# Mutational analysis of a minibinder against a Nannocystis carboxypeptidase-like regulatory domain

The binder covers a surface of β-strands and adjoining loops on a carboxypeptidase-like regulatory domain-containing protein from Nannocystis. Nonpolar side chains form the middle of this surface, with acidic and basic residues around them. The 93-residue minibinder meets it with an N-terminal loop and two helices. All structures and binding outcomes described here are computed, with no measurement behind them.

Target sequence: MRRSLALQLAACTPYVALADGVADEHAQRPVALRGHVRRSDTGEPITGALVFIECDCLERPREVITTGGPYEFTDLPPGSYDVLMLHEFAVRRSFTAAPGERWYIGFDVPPARSGR

Starting binder sequence: MEEFDEDDEYYGEEEELTIKEMLRLLDRLEERIEKTPKDDGKMMKIFWRLFEVLKRLAEEYFERYNVDDEKLDEKLERLYGKFEKYFSENENQ

Co-folded model of the target and the binder:
């Protein structure tokens, strides 16, 4: 939201003195994503699942490998994210986050089909 | 804890990957393998299992669409060789 009209009213000058150096009112509040990867039949956490996220807002994809607790990504910019969970097969989710939002995305993985 | 919209957060349906996605995932896996201490057999087994999934998904993709991708094949062969060497050198542990 436009909070500092005085800063905009200085548009006829190329330079504006800012508190603490930069226009931090436009600093994006970080987004966080947390979730679980667990067996749907037992509820037990899955260790060794890959959670991979991509967004045009990221310079490169990020990933974590689960270790038995919730997975977490912090300090994410706002944007539209594609989330991929890979364990025995791939599962996708997506979300769009505004500044400061905290998202929870769980993956309840059904039993693997035998013979693979 | 309060569950967020559980009707959208639970998903168990298998999804198909594109060749580009498989390549990006294999690149990330290769980087993690290179950065992992060689005596961390637990992590190496996790990487191997993830690689096996990606290899299977690639083979299913090629079979379904009757196509090949030389870059993906080369990367799969290279990574397979790295795992084969690793496990043969560490099999007696």
């Amino acid at each position: 939201m436009r909070r500092s009209l005085a800063l905009q009213l200085a548009a006829c000058t190329p330079y504006v003195a800012l508190a603490d150096g930069v226009a931090d009112e436009h600093a994006q509040r970080p987004v966080a994503l947390r979730g679980h990867v667990r067996r749907s039949d037992t509820g037990e956490p899955i260790t060794g699942a890959l959670v991979f996220i991509e967004c045009d807002c990221l310079e490169r994809p990020r990933e974590v490998i689960t270790t038995g607790g919730p997975y977490e990504f912090t300090d994410l910019p706002p944007g539209s994210y594609d989330v991929l969970m890979l364990h025995e097969f791939a599962v996708r989710r997506s979300f769009t986050a505004a500044p400061g939002e905290r998202w929870y995305i769980g993956f309840d993985v059904p039993p693997a089909r035998s013979g693979r | 804890m309060e569950e967020f919209d559980e009707d959208d957060e639970y998903y168990g349906e298998e999804e198909e990957l594109t060749i580009k996605e498989m390549l990006r995932l294999l690149d990330r896996l290769e980087e993690r393998i290179e950065k992992t201490p060689k005596d961390d057999g637990k992590m190496m087994k996790i990487f191997w299992r993830l690689f096996e999934v990606l290899k299977r998904l690639a083979e299913e993709y090629f079979e379904r669409y009757n196509v090949d991708d030389e870059k993906l094949d080369e990367k799969l062969e290279r990574l397979y060789g790295k795992f084969e060497k690793y496990f043969s050198e560490n099999e007696n542990q």

Initially, the binder's loop runs alongside target residues F89 to R93. Helix 1 faces the target's F52, E54 and E63, while helix 2 covers its L50, I65 and L86. Mutations always refer to the binder. Each candidate is compared with the baseline, the best design up to that point, beginning with the starting sequence.

## L17F and R28A

The candidate carrying L17F and R28A is predicted to bind more tightly. In the loop, L17 rests against target L84 and A90, and the larger phenylalanine also reaches V91. In helix 1, R28 gives up a salt bridge with target E63, and the alanine lies against target F52. Binder E14 gains contact with target A90, including a hydrogen bond to its backbone, although binder E21 now approaches the like-charged target D82.

Better nonpolar coverage may outweigh the lost salt bridge, but the two contributions cannot be separated. Both mutations enter the baseline.

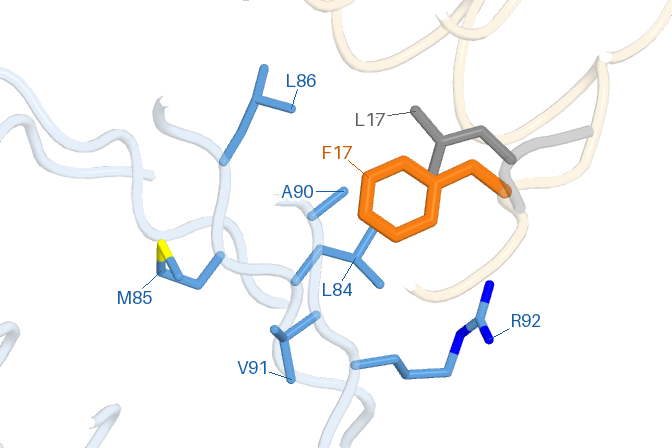
L17F beside target L84, L86, A90 and V91, with the old side chain in gray, the new one in orange and target residues in blue. Here and below, any dashes link polar atoms that lie close in one sampled model; the text follows the consensus of the predictions, so the two can differ.

## G12L and R32I

Combining G12L with R32I is strongly disfavored by the calculation. R32 in helix 1 forms a salt bridge and a hydrogen bond with target E63 and lies against I65. Isoleucine can make neither polar interaction, and it meets target A90 in a different binding arrangement. In the loop, G12 only grazes target F89 and P110, and leucine finds no lasting partner. Losing the charge pair or glycine's flexibility could be responsible. Neither mutation is kept.

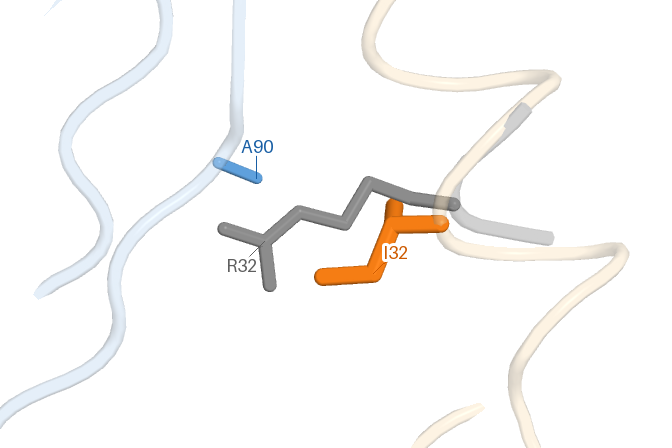
R32I near target A90, with the old binder superimposed on the new pose.

## Y10E and L25S

With Y10E and L25S, binding is predicted to be much weaker. The complex has no reliable model, so only the former contacts can be interpreted. Loop residue Y10 merely brushes target F89, whereas L25 in helix 1 sits against target F52 and L84. Placing a small polar serine at that hydrophobic patch is the likelier cause, and the baseline stands.

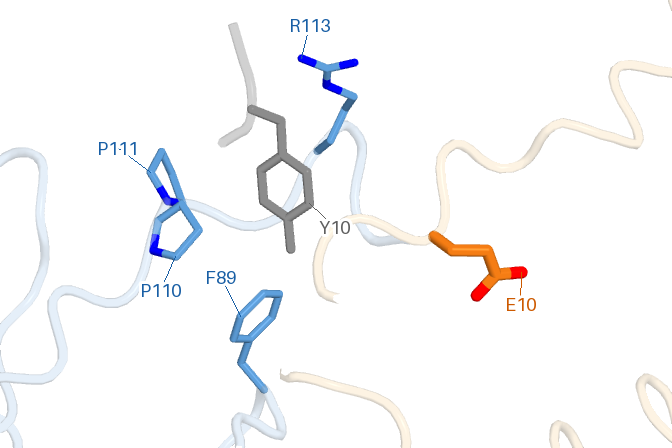
Y10E near target F89, P110, P111 and R113, with the variant overlaid on the earlier design's pose.

## E14R and L25E

The calculation strongly disfavors E14R together with L25E. The binder settles in another orientation, where R14 retains contact with target F89 but lacks the glutamate's interactions with A90. E25 still touches target L84 and forms a salt bridge with R92, yet leaves F52. The new ion pair apparently cannot make up for the disturbed loop and nonpolar contacts. The candidate is discarded.

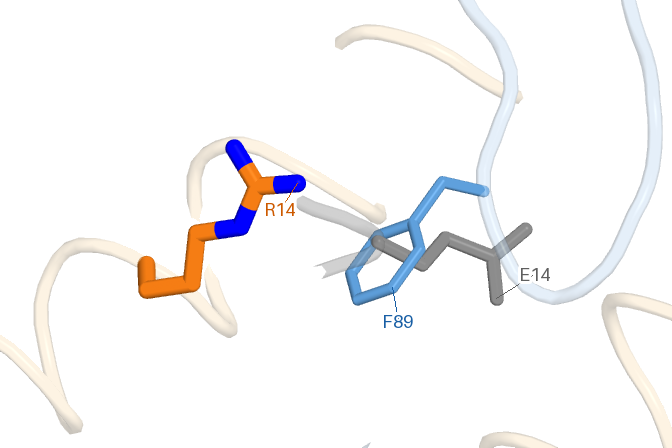
E14R beside target F89, with the old binder superimposed on the new pose.

## E15N and L25I

The pairing of E15N and L25I is computed to be favorable. Like the glutamate, N15 makes a main-chain hydrogen bond with target A90 and lies along V91 and R92. It exchanges a salt bridge with target R92 for a hydrogen bond to that residue's backbone, which may help align the loop with the strand. I25 keeps a hydrophobic side chain against target F52, although it no longer reaches L84.

Either mutation could supply the gain. Both join L17F and R28A in the baseline.

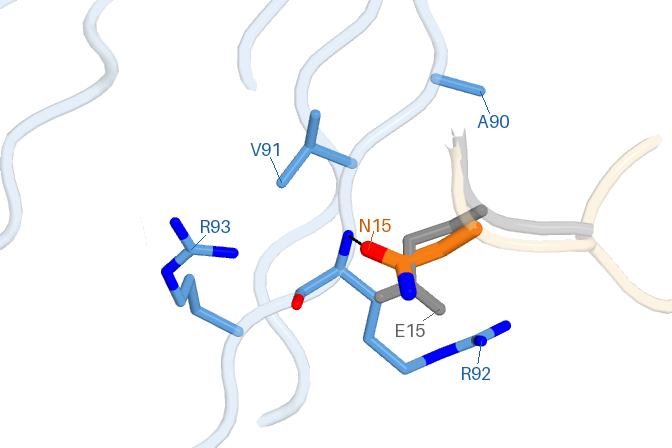
E15N alongside target A90, V91, R92 and R93.

## R24W and I46R

Introducing R24W and I46R is predicted to weaken binding. R24 in helix 1 lies over target F52 and E54 and forms a salt bridge with the latter. Tryptophan covers both and extends to P61, but cannot pair with the charge. In helix 2, I46 fits against target G48, whereas arginine only skims T47 and G48. Binder A28 gains contact with target E63, but the added contacts seem insufficient to offset the losses. The baseline is retained.

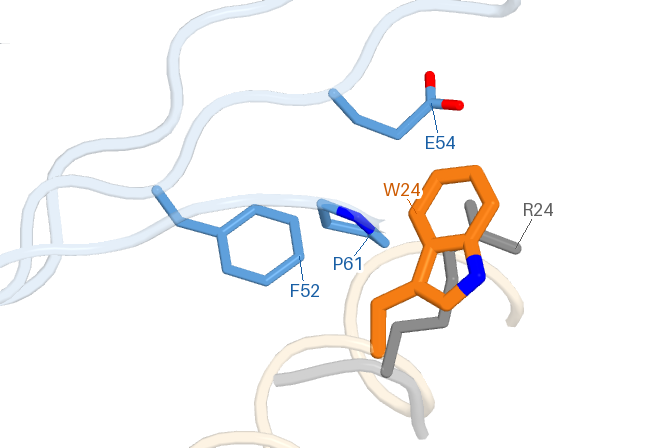
R24W next to target F52, E54 and P61.

## E21I and R24N

A large penalty is computed for E21I with R24N, and the binder cannot be placed with confidence. In the baseline, E21 touches target L84 and pairs with R92, despite sitting near the acidic E54 and D82. Binder R24 pairs with target E54. The replacements are both uncharged, so the loss of these neighboring salt bridges from helix 1 is a plausible explanation. Neither is adopted.

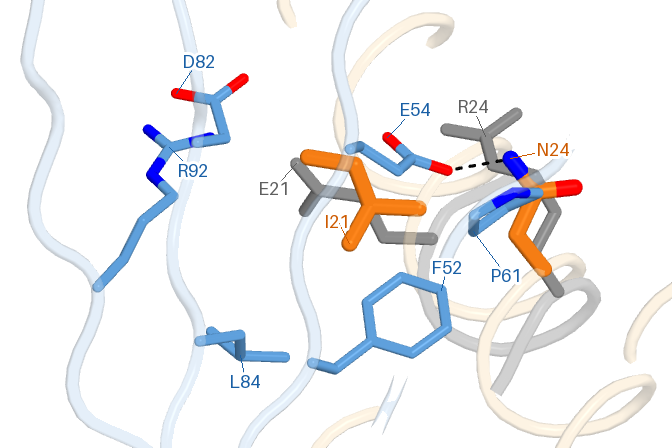
E21I and R24N among target F52, E54, P61, D82, L84 and R92.

## E16R and A28S

The candidate with E16R and A28S is predicted to bind far more weakly. The mutated positions do little to explain this: R16 preserves the main-chain hydrogen bond to target R92, and S28 still touches target F52. However, binder E14 loses its hold on target F89 and A90. A positive charge near target R92 might unsettle the loop, or serine might suit the helix and the aromatic ring less well than alanine. The baseline is unchanged.

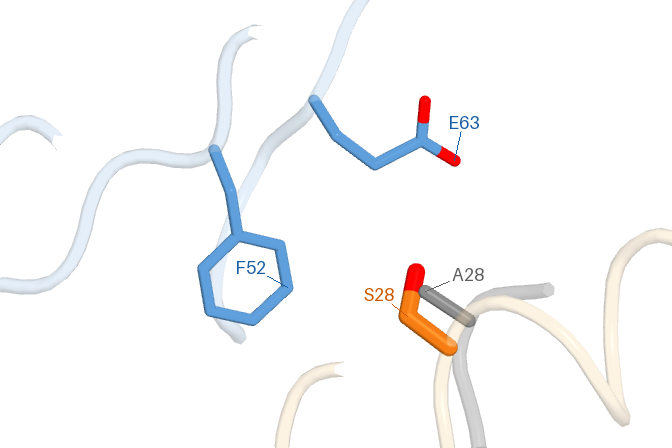
A28S near target F52 and E63.

## N15D and E21Q

Predicted binding is essentially unchanged by N15D and E21Q. Aspartate, similar in shape to asparagine, reproduces its contacts with target A90, V91 and R92. Q21 stays against target L84 and trades the R92 salt bridge for a hydrogen bond to E54, while removing the nearby like charges. Binder F17 loses contact with target V91, and binder R24 fits less closely against target E54.

Gains and losses may cancel, and the salt bridge at position 21 appears dispensable in this combination. The candidate does not displace the baseline.

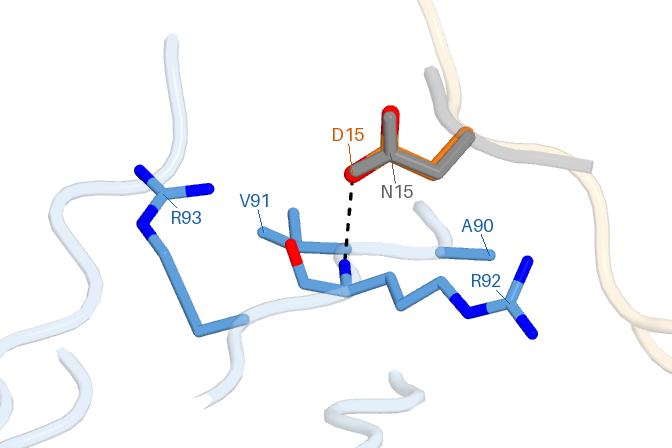
N15D alongside target A90, V91, R92 and R93.

## A28D and L54W

Together, A28D and L54W are computed to be highly unfavorable. No dependable arrangement of the complex emerges. Aspartate would put a negative charge against target F52 and near E63. In helix 2, tryptophan would have to fit where binder L54 meets target L86. Either charge burial or crowding could disrupt the interface, and both mutations are dropped.

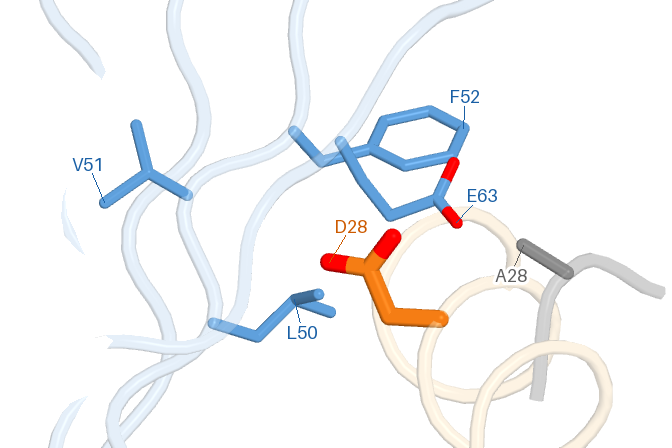
A28D near target L50, V51, F52 and E63, with the variant overlaid on the earlier design's pose.

## Y11S and L50K

Y11S combined with L50K is disfavored by the calculation. Y11 makes only glancing contact with target P110, and serine has no consistent partner. Binder L50, in helix 2, nestles against the target's own L50 and L86. Lysine keeps those contacts, adds target A49 and donates a hydrogen bond to the backbone of G48.

Binder F17 and I25 gain contacts with target L86 and L84, respectively, while binder F47 leaves target I65. The cost of placing a charge among leucines may exceed these gains. The baseline remains in place.

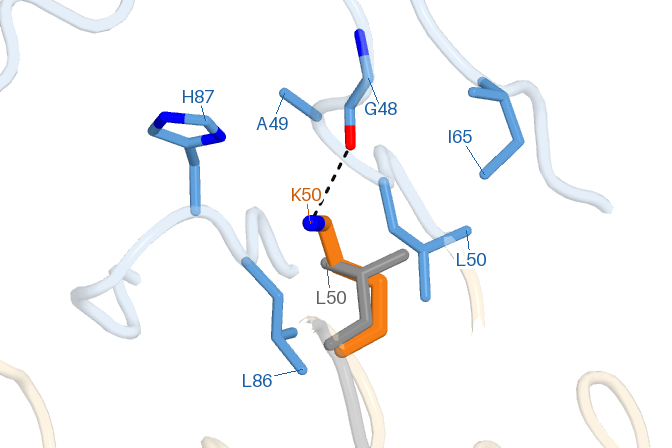
L50K among target G48, A49, L50, I65, L86 and H87.

## E16F and M43R

Weaker binding is predicted for E16F with M43R. F16 maintains the hydrogen bond to target R92, which requires only the binder's main chain. M43 in helix 2 lies against target I65, a nonpolar contact that arginine fails to replace. The binder moves somewhat, separating its E14 from target A90 and its F17 from target V91. These losses probably contribute, and the candidate is set aside.

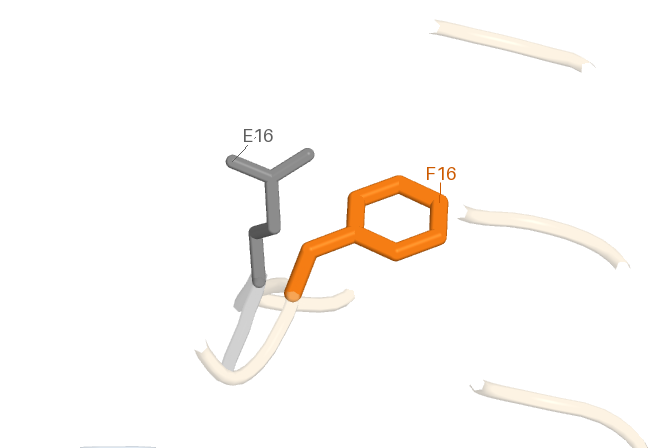
E16F, with no target residue near enough to be shown.

## F17L and R32Y

The calculation disfavors the candidate bearing F17L and R32Y. Restoring leucine at position 17 keeps target L84 and A90 covered but gives up V91. Y32 touches target E63 and I65 and hydrogen-bonds to the E63 backbone, without arginine's salt bridge. As the binder shifts, its E14 and L57 leave target A90, and its A28 and acidic E31 approach target E63.

The result is consistent with a benefit from both F17 and R32, although it isolates neither. The baseline keeps both residues.

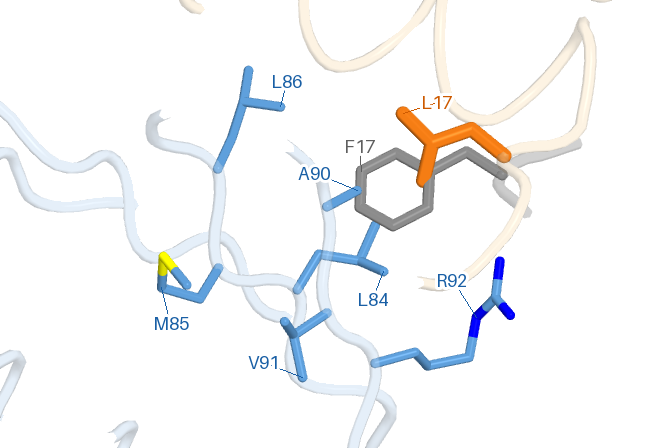
F17L beside target L84, L86, A90 and V91.

## N15L and E21S

N15L and E21S are jointly predicted to weaken binding greatly. L15 makes none of the asparagine's contacts with target A90, V91 and R92, and the flanking E14 and E16 also lose their hydrogen bonds to the target. The short S21 gives up target L84 and R92 and only just reaches E54. Release of the loop from the strand likely accounts for much of the penalty, though either mutation might trigger it. Neither is carried forward.

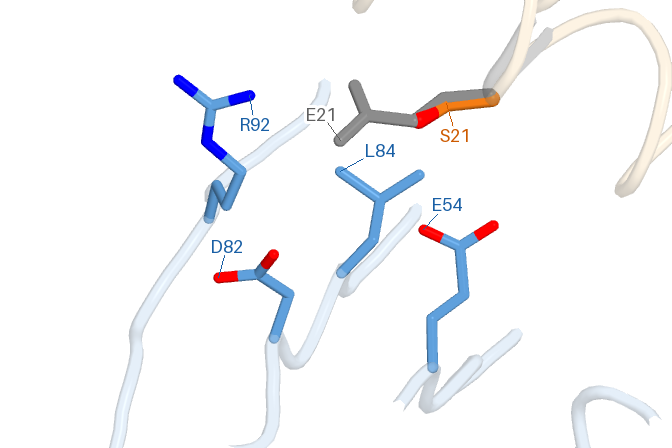
E21S near target E54, D82, L84 and R92.

## R24K and R32I

The combination of R24K and R32I is computed to be very unfavorable. Lysine preserves the contacts with target F52 and E54, including the salt bridge. In a somewhat displaced binder, I32 touches target E63 without pairing with its charge and leaves I65. Because R32I also appears in an earlier strongly disfavored candidate, it is the more probable cause. The baseline holds.

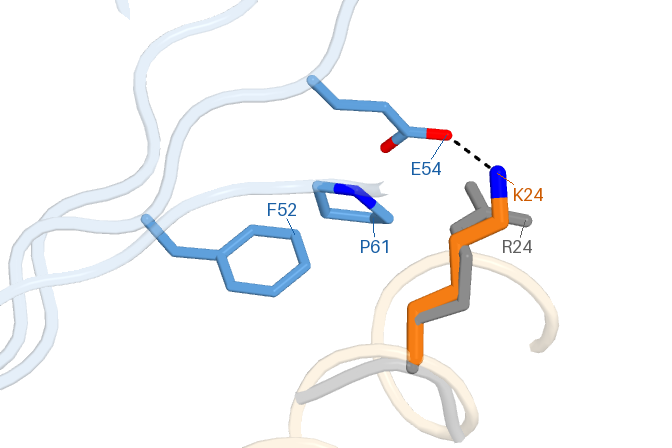
R24K next to target F52, E54 and P61.

## E14A and L57Q

With E14A and L57Q, the binder is predicted to bind much more weakly. Alanine loses the glutamate's hydrogen bond to the backbone of target A90 and has only marginal contact with F89, A90 and V91. In helix 2, L57 rests on target A90, which the polar glutamine scarcely reaches. Both mutations thus loosen contact with the same target residue, which may explain why the binder shifts. They are not retained.

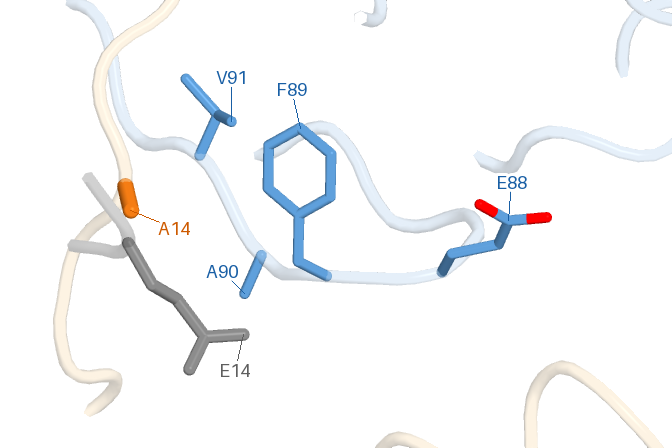
E14A near target E88, F89, A90 and V91.

## E21S and R24N

The calculation weighs heavily against E21S with R24N. Both new side chains hydrogen-bond to target E54, and N24 touches target F52 and P61. However, the salt bridges to target R92 and E54 disappear, along with the L84 contact at position 21, and binder E14 leaves target F89 and A90. Short neutral side chains appear to be poor substitutes for this pair of long charged ones. The baseline is kept.

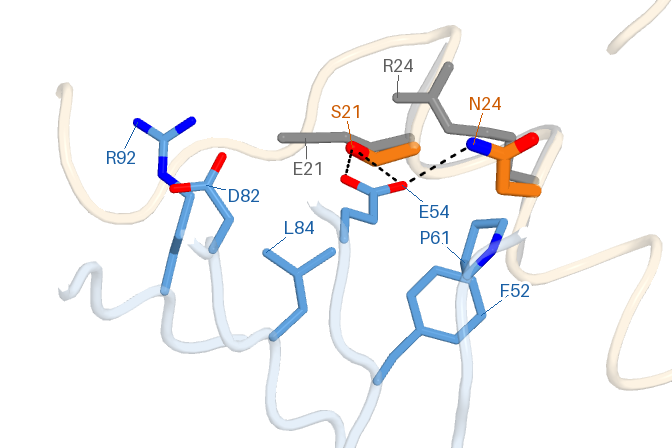
R24N and E21S among target F52, E54, P61, D82, L84 and R92.

## The resulting design

The best design overall carries E15N, L17F, L25I and R28A. It is predicted to bind more tightly than the starting design, and its interface is modelled with confidence.

Final binder sequence: MEEFDEDDEYYGEENEFTIKEMLRILDALEERIEKTPKDDGKMMKIFWRLFEVLKRLAEEYFERYNVDDEKLDEKLERLYGKFEKYFSENENQ

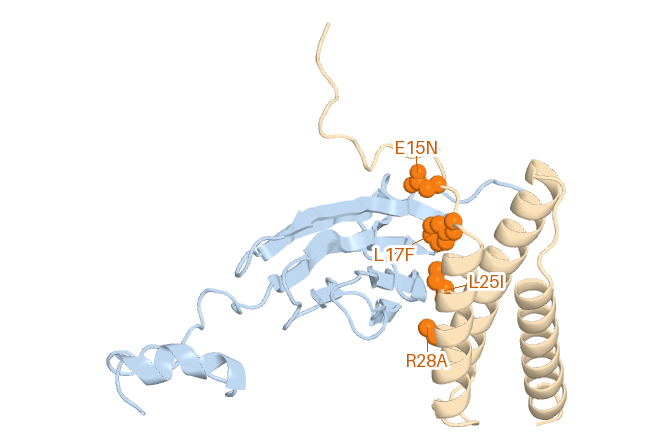
The whole final complex, with the target in pale blue, the binder in pale orange and side chains that differ from the start as orange spheres.

## What the target wants from a binder

Because every candidate carries two mutations, preferences at individual positions remain inferences. The predictions favor a loop hydrogen-bonded along target A90 to R92, with glutamate at binder position 14, asparagine or perhaps aspartate at 15, and phenylalanine at 17 covering target L84, A90 and V91.

At the center, the predictions favor nonpolar side chains. Binder I25 and the small A28 meet target F52, while binder M43, I46, L50, L54 and L57 cover target I65, G48, L50, L86 and A90. Around this patch, they favor positive charges at binder positions 24 and 32, opposite target E54 and E63, and a long polar residue such as glutamate or glutamine at 21.

The changes to avoid, on these predictions, are charged or polar substitutions in the nonpolar center, loss of the basic residues facing the target's glutamates, and mutations that draw the loop away from the strand. An added salt bridge or hydrogen bond is not expected to compensate for such losses.